Q: What is the target, and where does the binder sit?

A: It is a plasmid stabilization protein from Haliea. The binder, a nanobody, is modelled against a helix bearing arginines, the partly hydrophobic loop after it, the N-terminal tail, and nearby loops and strands. All structures and binding changes here are computed predictions, not laboratory measurements.

Q: Here are the chains, numbered sequentially rather than by an antibody scheme.

Target: MLFGRQKPNQGCLPIEAAENPPFPSLTSLRHPEVEIKLLKLAQLEFEEAVTYYESEQIGLGGRFRSEVLRSISRIQQFPIAYQQFSPGTRRCLIAKFPYGIIYHYSPEQDEIVIVAIAHLHRRPDYWVSRES

Starting nanobody: DVQLVESGGGSVQAGGSLRLSCAASGRTSSISSMAWFRQAPGKEREFVVAIRGGDGSTSYADSVKGRFTISVDNAKDTVYLQMNSLKPEDTAVYYCAAGGRSYSTGPRTTYWGLGTQVTVSS

What do the binder mutations Thr28Ile and Thr109Ile do in the first trial?

A: Thr28, in CDR1, hydrogen-bonds to the backbone of target Met1 and Phe3, while Thr109, in CDR3, grazes target Ile80. Predicted affinity is about unchanged, so the starting design stays. Ile28 packs against target Met1 and Leu2, perhaps offsetting the lost bonds, and Ile109 remains peripheral.

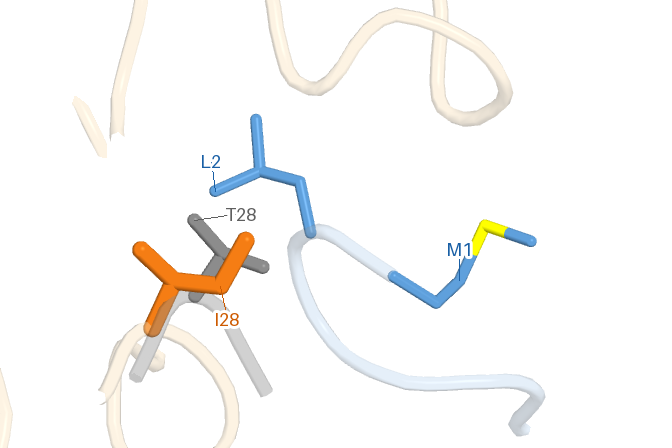
Thr28Ile beside target Met1 and Leu2, with the old side chain gray, the new one orange and target residues blue. Dashes in these pictures mark polar contacts in a single prediction; the text counts only contacts that most of the models share.

Q: What about Ser59Asp, in CDR2?

A: Ser59 only brushes target Arg74. Predicted affinity rises sharply, making this the best design so far. Asp59 forms salt bridges with target Arg70 and Arg74. These lie one helical turn apart, presenting a positive patch that likely rewards a carboxylate.

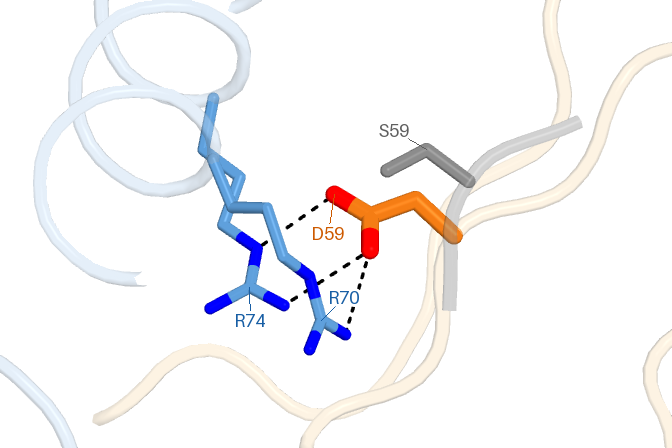
Ser59Asp with target Arg70 and Arg74.

Q: How do Ala35Val and Ala50Trp fare on that design?

A: Ala35, in CDR1, rests against target Phe78, and Ala50, in CDR2, just reaches target Gln77 and Phe78. The pair greatly underperforms in silico and is dropped. Both replacements contact Phe78, and Trp50 also meets Gln77, but the binder shifts and its Arg52 loses target Ser73 and Gln77. Crowding is a plausible cause.

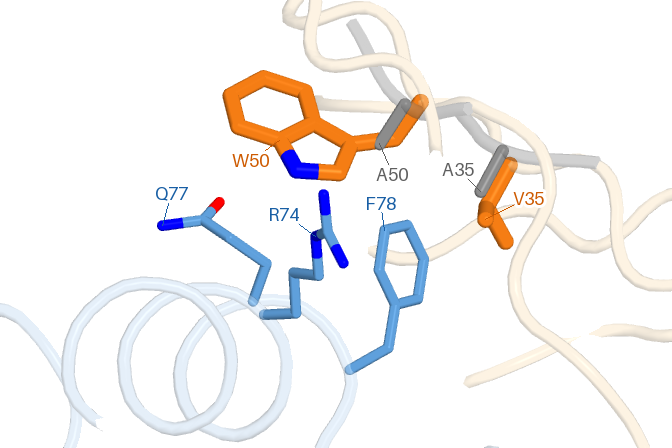
Ala50Trp and Ala35Val with target Arg74, Gln77 and Phe78.

Q: And Ser29Asp with Arg108Phe?

A: Ser29, in CDR1, skims target Phe23. Arg108, in CDR3, lies against target Glu33 and Val34 and forms a salt bridge with Asp110. The pair is predicted to boost binding and is kept. In a shifted pose, Phe108 packs against target Val34, Gln77 and Pro79, its backbone bonding to Tyr105, while Asp29 grazes the target's tail. A ring may suit that partly nonpolar patch, though neither mutation is isolated.

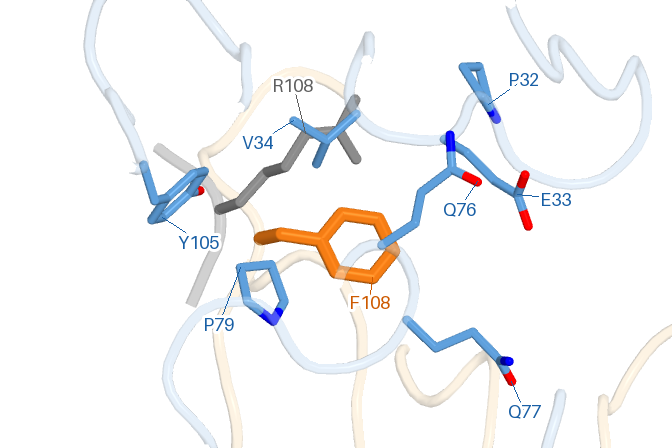
Arg108Phe among target residues including Val34, Gln77, Pro79 and Tyr105.

Q: What happens with Ser32Ala and Pro107Val?

A: Ser32, in CDR1, lightly touches target Phe3; the binder's Pro107, in CDR3, brushes the target's Tyr105 and its own Pro107. Predicted affinity rises, and both carry forward. Val107 packs against target Pro107, while Ala32 makes only glancing contact. The added nonpolar packing may help, but either mutation could be responsible.

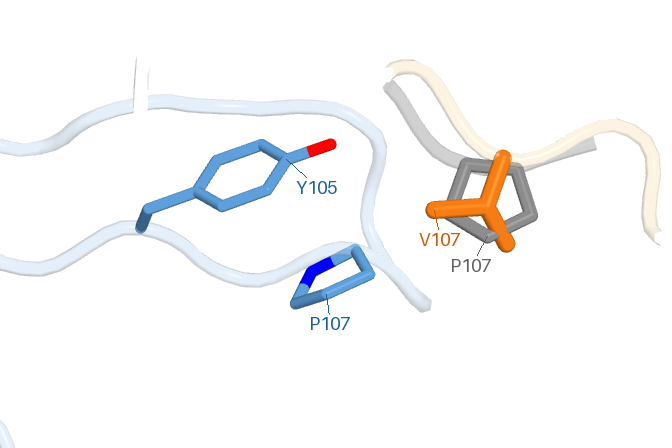
Binder Pro107Val with target Tyr105 and Pro107.

Q: What about Gly54Tyr and Arg101Asn?

A: Gly54, in CDR2, grazes target Gln6, and Arg101, in CDR3, forms a salt bridge with target Asp110. This variant underperforms in silico and is set aside. The pose moves and Tyr54 meets target His31, but neutral Asn101 cannot keep the salt bridge, which may cost more than the ring adds.

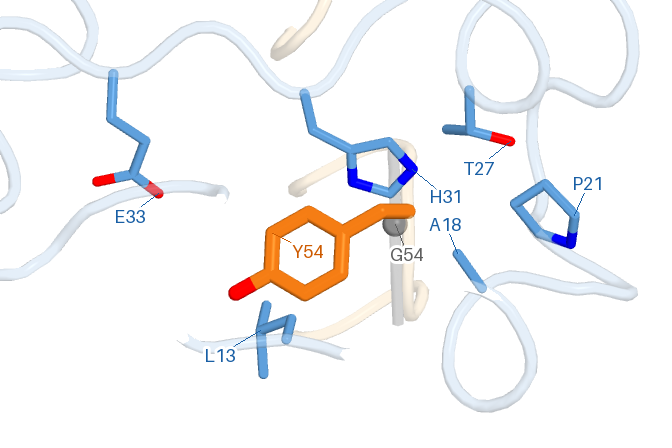
Gly54Tyr near target Thr27, His31 and Glu33, with the old binder laid onto the new pose.

Q: And Ala97Leu with Thr109Val, both in CDR3?

A: Ala97 scarcely reaches target Phe78, and Thr109 skims target Ile80. Together the mutations outperform the best design so far in silico and are kept. Leu97 packs against target Phe78 and Ala81, Val109 has no lasting contact, and binder Val107 loses its packing. Leucine plausibly fills a hydrophobic gap, although its share is not separated from valine's.

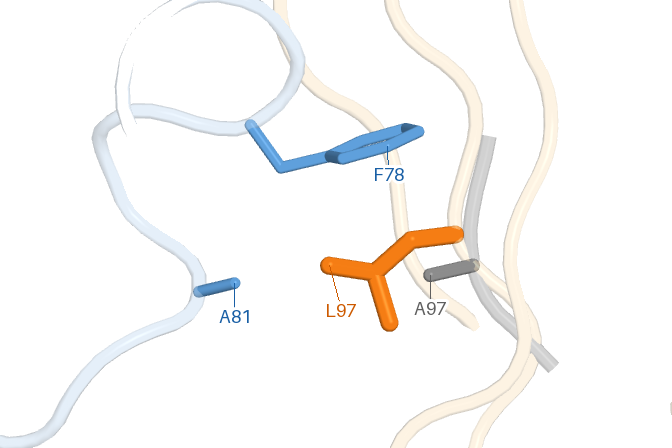
Ala97Leu with target Phe78 and Ala81.

Q: How do Ser33Thr and Ala50Gln compare?

A: Ser33, in CDR1, hydrogen-bonds to target Gln77, and both old residues lie against target Phe78. Predicted affinity falls steeply, so neither stays. Both replacements still contact Phe78 and Gln50 takes over the Gln77 bond, but binder Arg52 loses target Glu33, Ser73 and Gln77. Extra bulk here may again displace it.

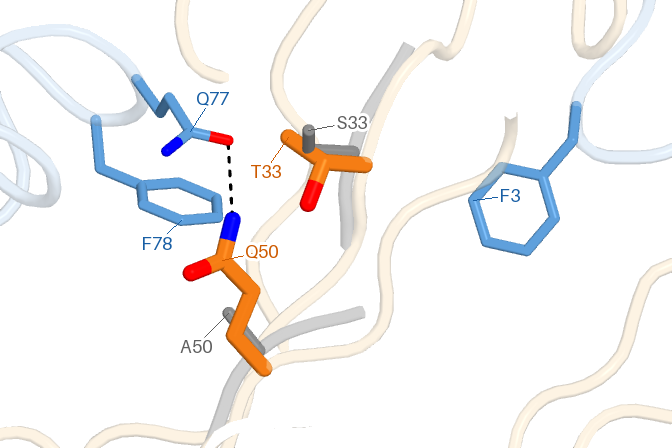
Ser33Thr and Ala50Gln with target Phe3, Gln77 and Phe78.

Q: What does Asp59Val do?

A: Asp59 pairs with target Arg70 and Arg74. The mutation is predicted to diminish binding greatly and is discarded. Valine only brushes the arginines, and binder Tyr60 and Asp62 also lose their bonds to Arg70. The carboxylate appears to anchor a wider polar network.

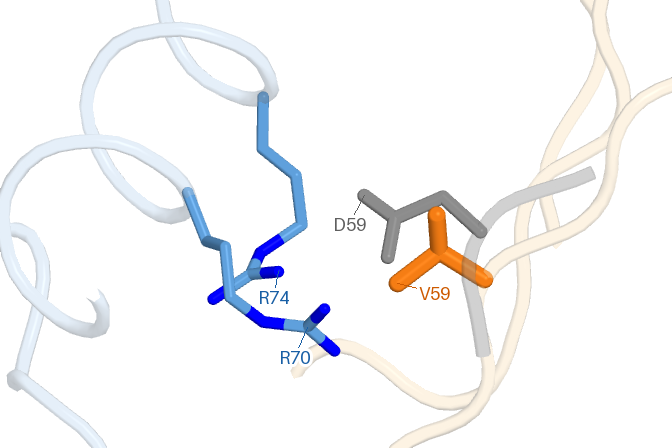
Asp59Val with target Arg70 and Arg74.

Q: What about Gly53Leu with Tyr103Phe?

A: Gly53, in CDR2, grazes target Phe3 and Gln6; Tyr103, in CDR3, has no consistent partner. Predicted affinity holds about level, and neither is adopted. Leu53 packs against target Leu2 and Phe3, and Phe103 hardly engages. The pose shifts and binder Phe108 loses target Gln77, so gains and losses may cancel.

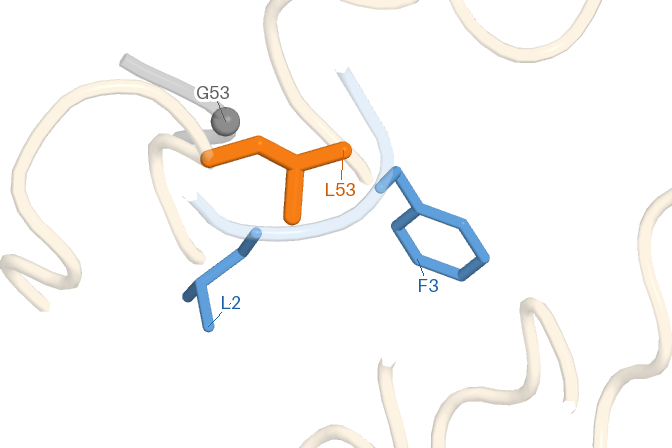
Gly53Leu with target Leu2 and Phe3.

Q: And Asp29Ser with Gly99Gln?

A: Asp29 now makes backbone hydrogen bonds with target Met1 and Gly4, while Gly99, in CDR3, skims target Gln77 and Phe78. Predicted affinity falls, and the pair is dropped. Gln99 bonds to target His31 and the Gln77 backbone, but Ser29 leaves the tail, and binder Ser33 and Arg52 lose polar contacts. Those losses may outweigh the new bonds.

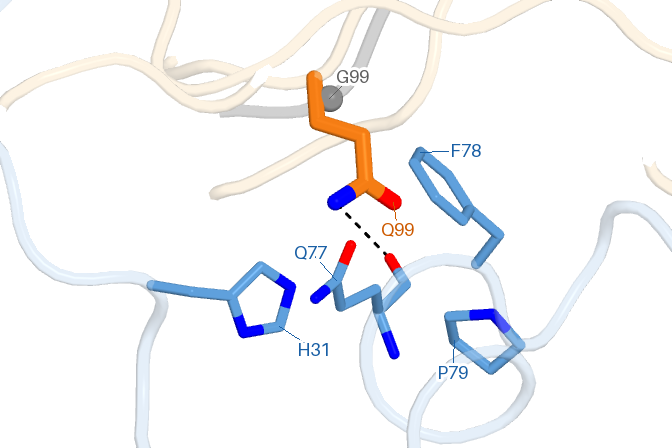
Gly99Gln with target His31, Gln77, Phe78 and Pro79, with the old binder laid onto the new pose.

Q: What comes of Asp59Ser and Phe108Asn?

A: Asp59 bridges target Arg70 and Arg74, and Phe108 rests on target Val34, Gln77 and Pro79. The variant underperforms heavily in silico and is not kept. In a shifted pose, Asn108 hydrogen-bonds to target Asp110 but gives up Gln77 and Pro79, while Ser59 loses the salt bridges. Earlier single mutations suggest the missing charge matters; the cost of Asn108 is uncertain.

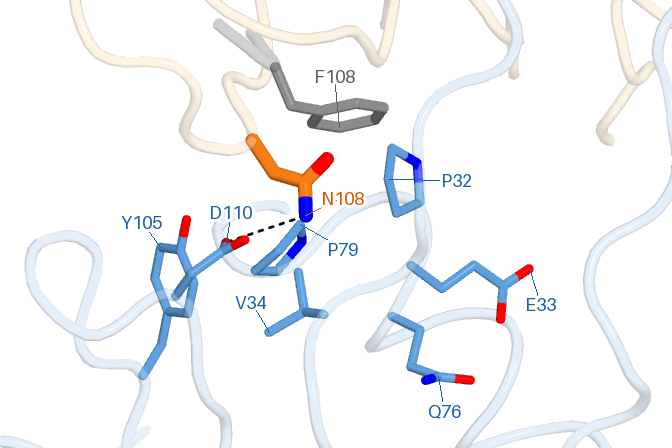
Phe108Asn among target residues including Val34, Pro79, Tyr105 and Asp110.

Q: How about Met34Leu and Arg101Ser?

A: Met34, in CDR1, packs against target Leu2 and Phe3. Arg101 pairs with target Asp110 and bonds to the backbone of target His31 and Glu33. The mutations are predicted to diminish binding and are left out. Leu34 keeps the same partners whereas Ser101 disengages, so losing the long, charged arginine is the likelier, though unproven, cause.

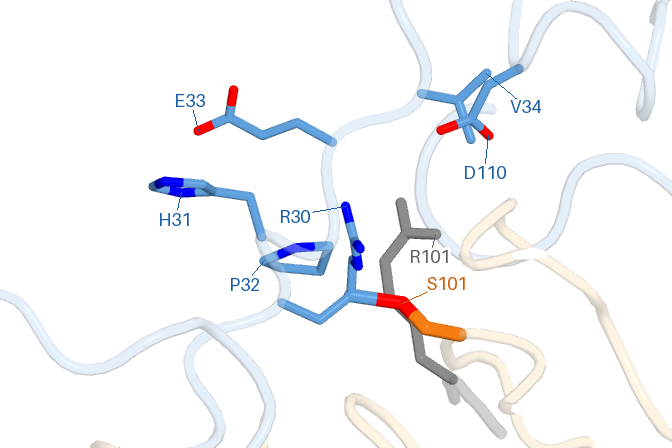
Arg101Ser near target His31, Glu33 and Asp110.

Q: What does Gly53Asn do?

A: Gly53 lightly touches target Phe3 and Gln6. The variant performs about equally in silico, so glycine stays. The pose shifts, with Asn53 contacting target Phe3 and bonding to the Gly4 backbone. The tail may be flexible enough that such contacts add little.

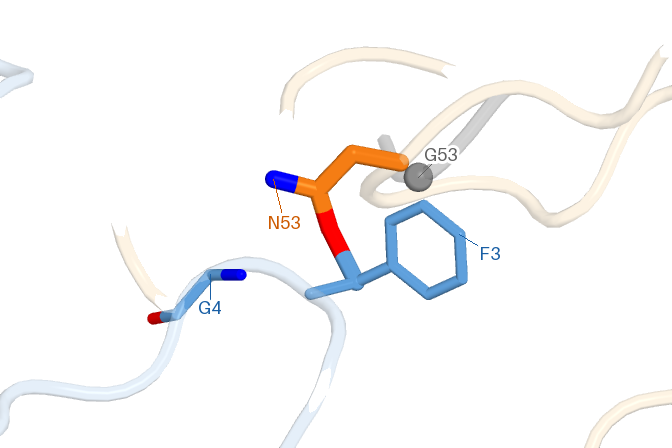
Gly53Asn with target Phe3 and Gly4, with the old binder laid onto the new pose.

Q: And Thr28Ile on its own?

A: Thr28 now lies against target Leu2. Predicted affinity hardly moves, and threonine remains. Ile28 has no persistent contact, suggesting that this position contributes little.

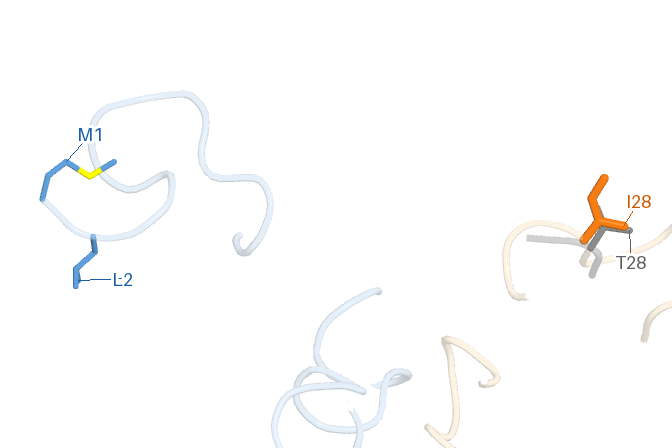
Thr28Ile with target Met1 and Leu2.

Q: What about Gly53Glu with Asp59Ile?

A: Gly53 brushes the target's tail, and Asp59 holds target Arg70 and Arg74. Predicted affinity falls sharply, and both are rejected. The binder shifts, and Glu53 gains a salt bridge to target Arg30 and a hydrogen bond to His31. Ile59 loses contact, however, and binder Tyr60 and Asp62 release Arg70. This echoes Asp59Val, pointing to the lost aspartate.

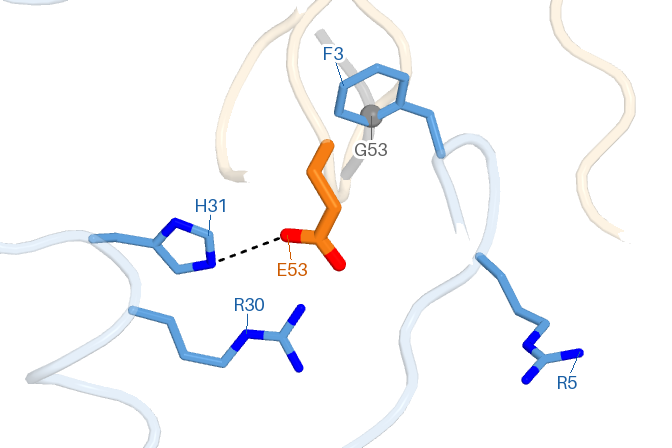
Gly53Glu with target Phe3, Arg5, Arg30 and His31.

Q: How does Tyr103Asn fare?

A: Tyr103 has no stable contact with the target. Predicted binding is essentially unchanged, so tyrosine stays. Asn103 finds no partner either, as expected for a position outside the interface.

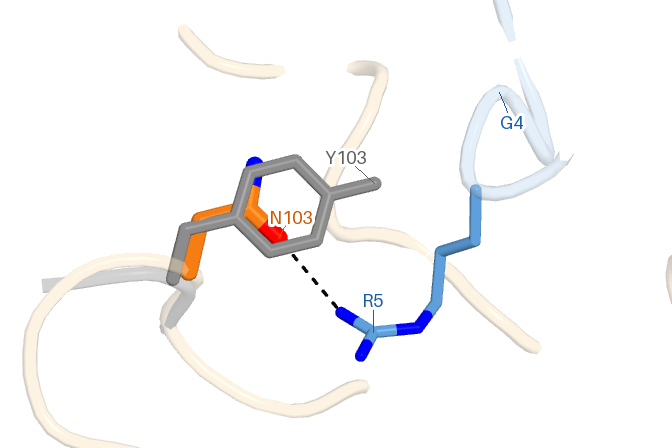
Tyr103Asn with target Gly4 and Arg5.

Q: And Ala50Phe with Arg52Tyr, both in CDR2?

A: Ala50 sits against target Phe78. Arg52 forms a salt bridge with target Glu33, bonds to Ser73 and lies along Gln77. The pair underperforms by a wide margin in silico and is dropped. Phe50 contacts target Arg74, Gln77 and Phe78, but the pose shifts and Tyr52 merely grazes the target. Crowding, loss of the arginine's bonds, or both could explain it.

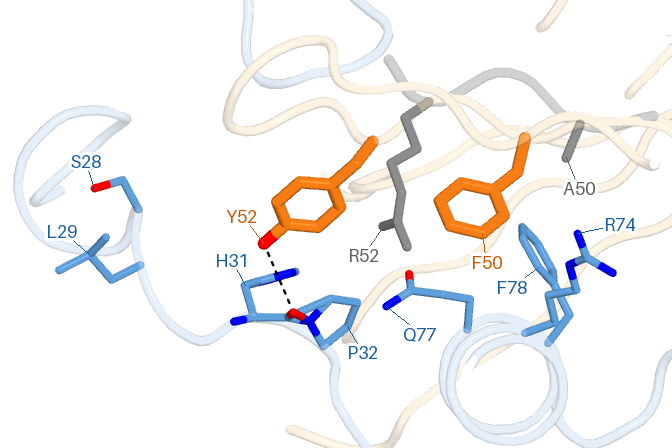
Arg52Tyr and Ala50Phe near target His31, Arg74, Gln77 and Phe78.

Q: Which design is best overall?

A: The one carrying Ser29Asp, Ser32Ala, Ser59Asp, Ala97Leu, Pro107Val, Arg108Phe and Thr109Val. It far outperforms the start in silico, and its interface is predicted with confidence.

Final nanobody: DVQLVESGGGSVQAGGSLRLSCAASGRTDSIASMAWFRQAPGKEREFVVAIRGGDGSTDYADSVKGRFTISVDNAKDTVYLQMNSLKPEDTAVYYCLAGGRSYSTGVFVTYWGLGTQVTVSS

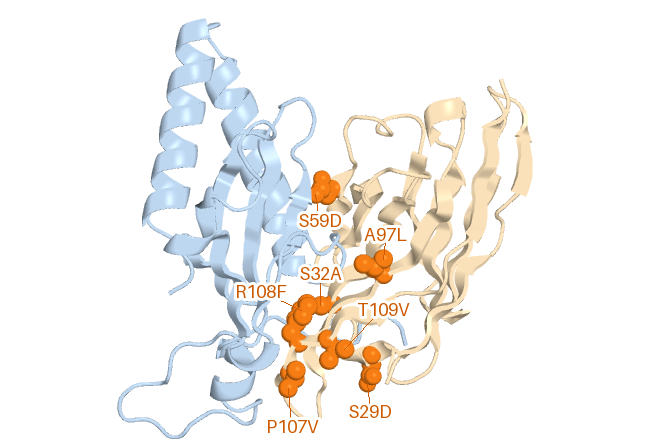
The whole final complex, with the target pale blue, the binder pale orange and side chains that differ from the start as orange spheres.

Q: What does this target want from a binder?

A: The predictions most clearly favor aspartate at binder position 59, facing target Arg70 and Arg74. They also favor designs with hydrophobic side chains at 97 and 108: leucine against target Phe78 and Ala81, and phenylalanine against target Val34 and Pro79. Binder Arg52 and Arg101 seem worth keeping opposite target Glu33 and Asp110. The evidence for these hydrophobic residues and arginines comes from paired mutations, so it is less certain.

The predictions disfavor replacing Asp59 with a neutral residue, and they point to keeping position 50 small, since every pair that enlarges it beside target Phe78 fares much worse. The substitutions tried at binder positions 28 and 103, and leucine or asparagine at 53, make little difference. Overall, they favor matched charges and snug hydrophobic packing that leaves the neighboring polar contacts intact.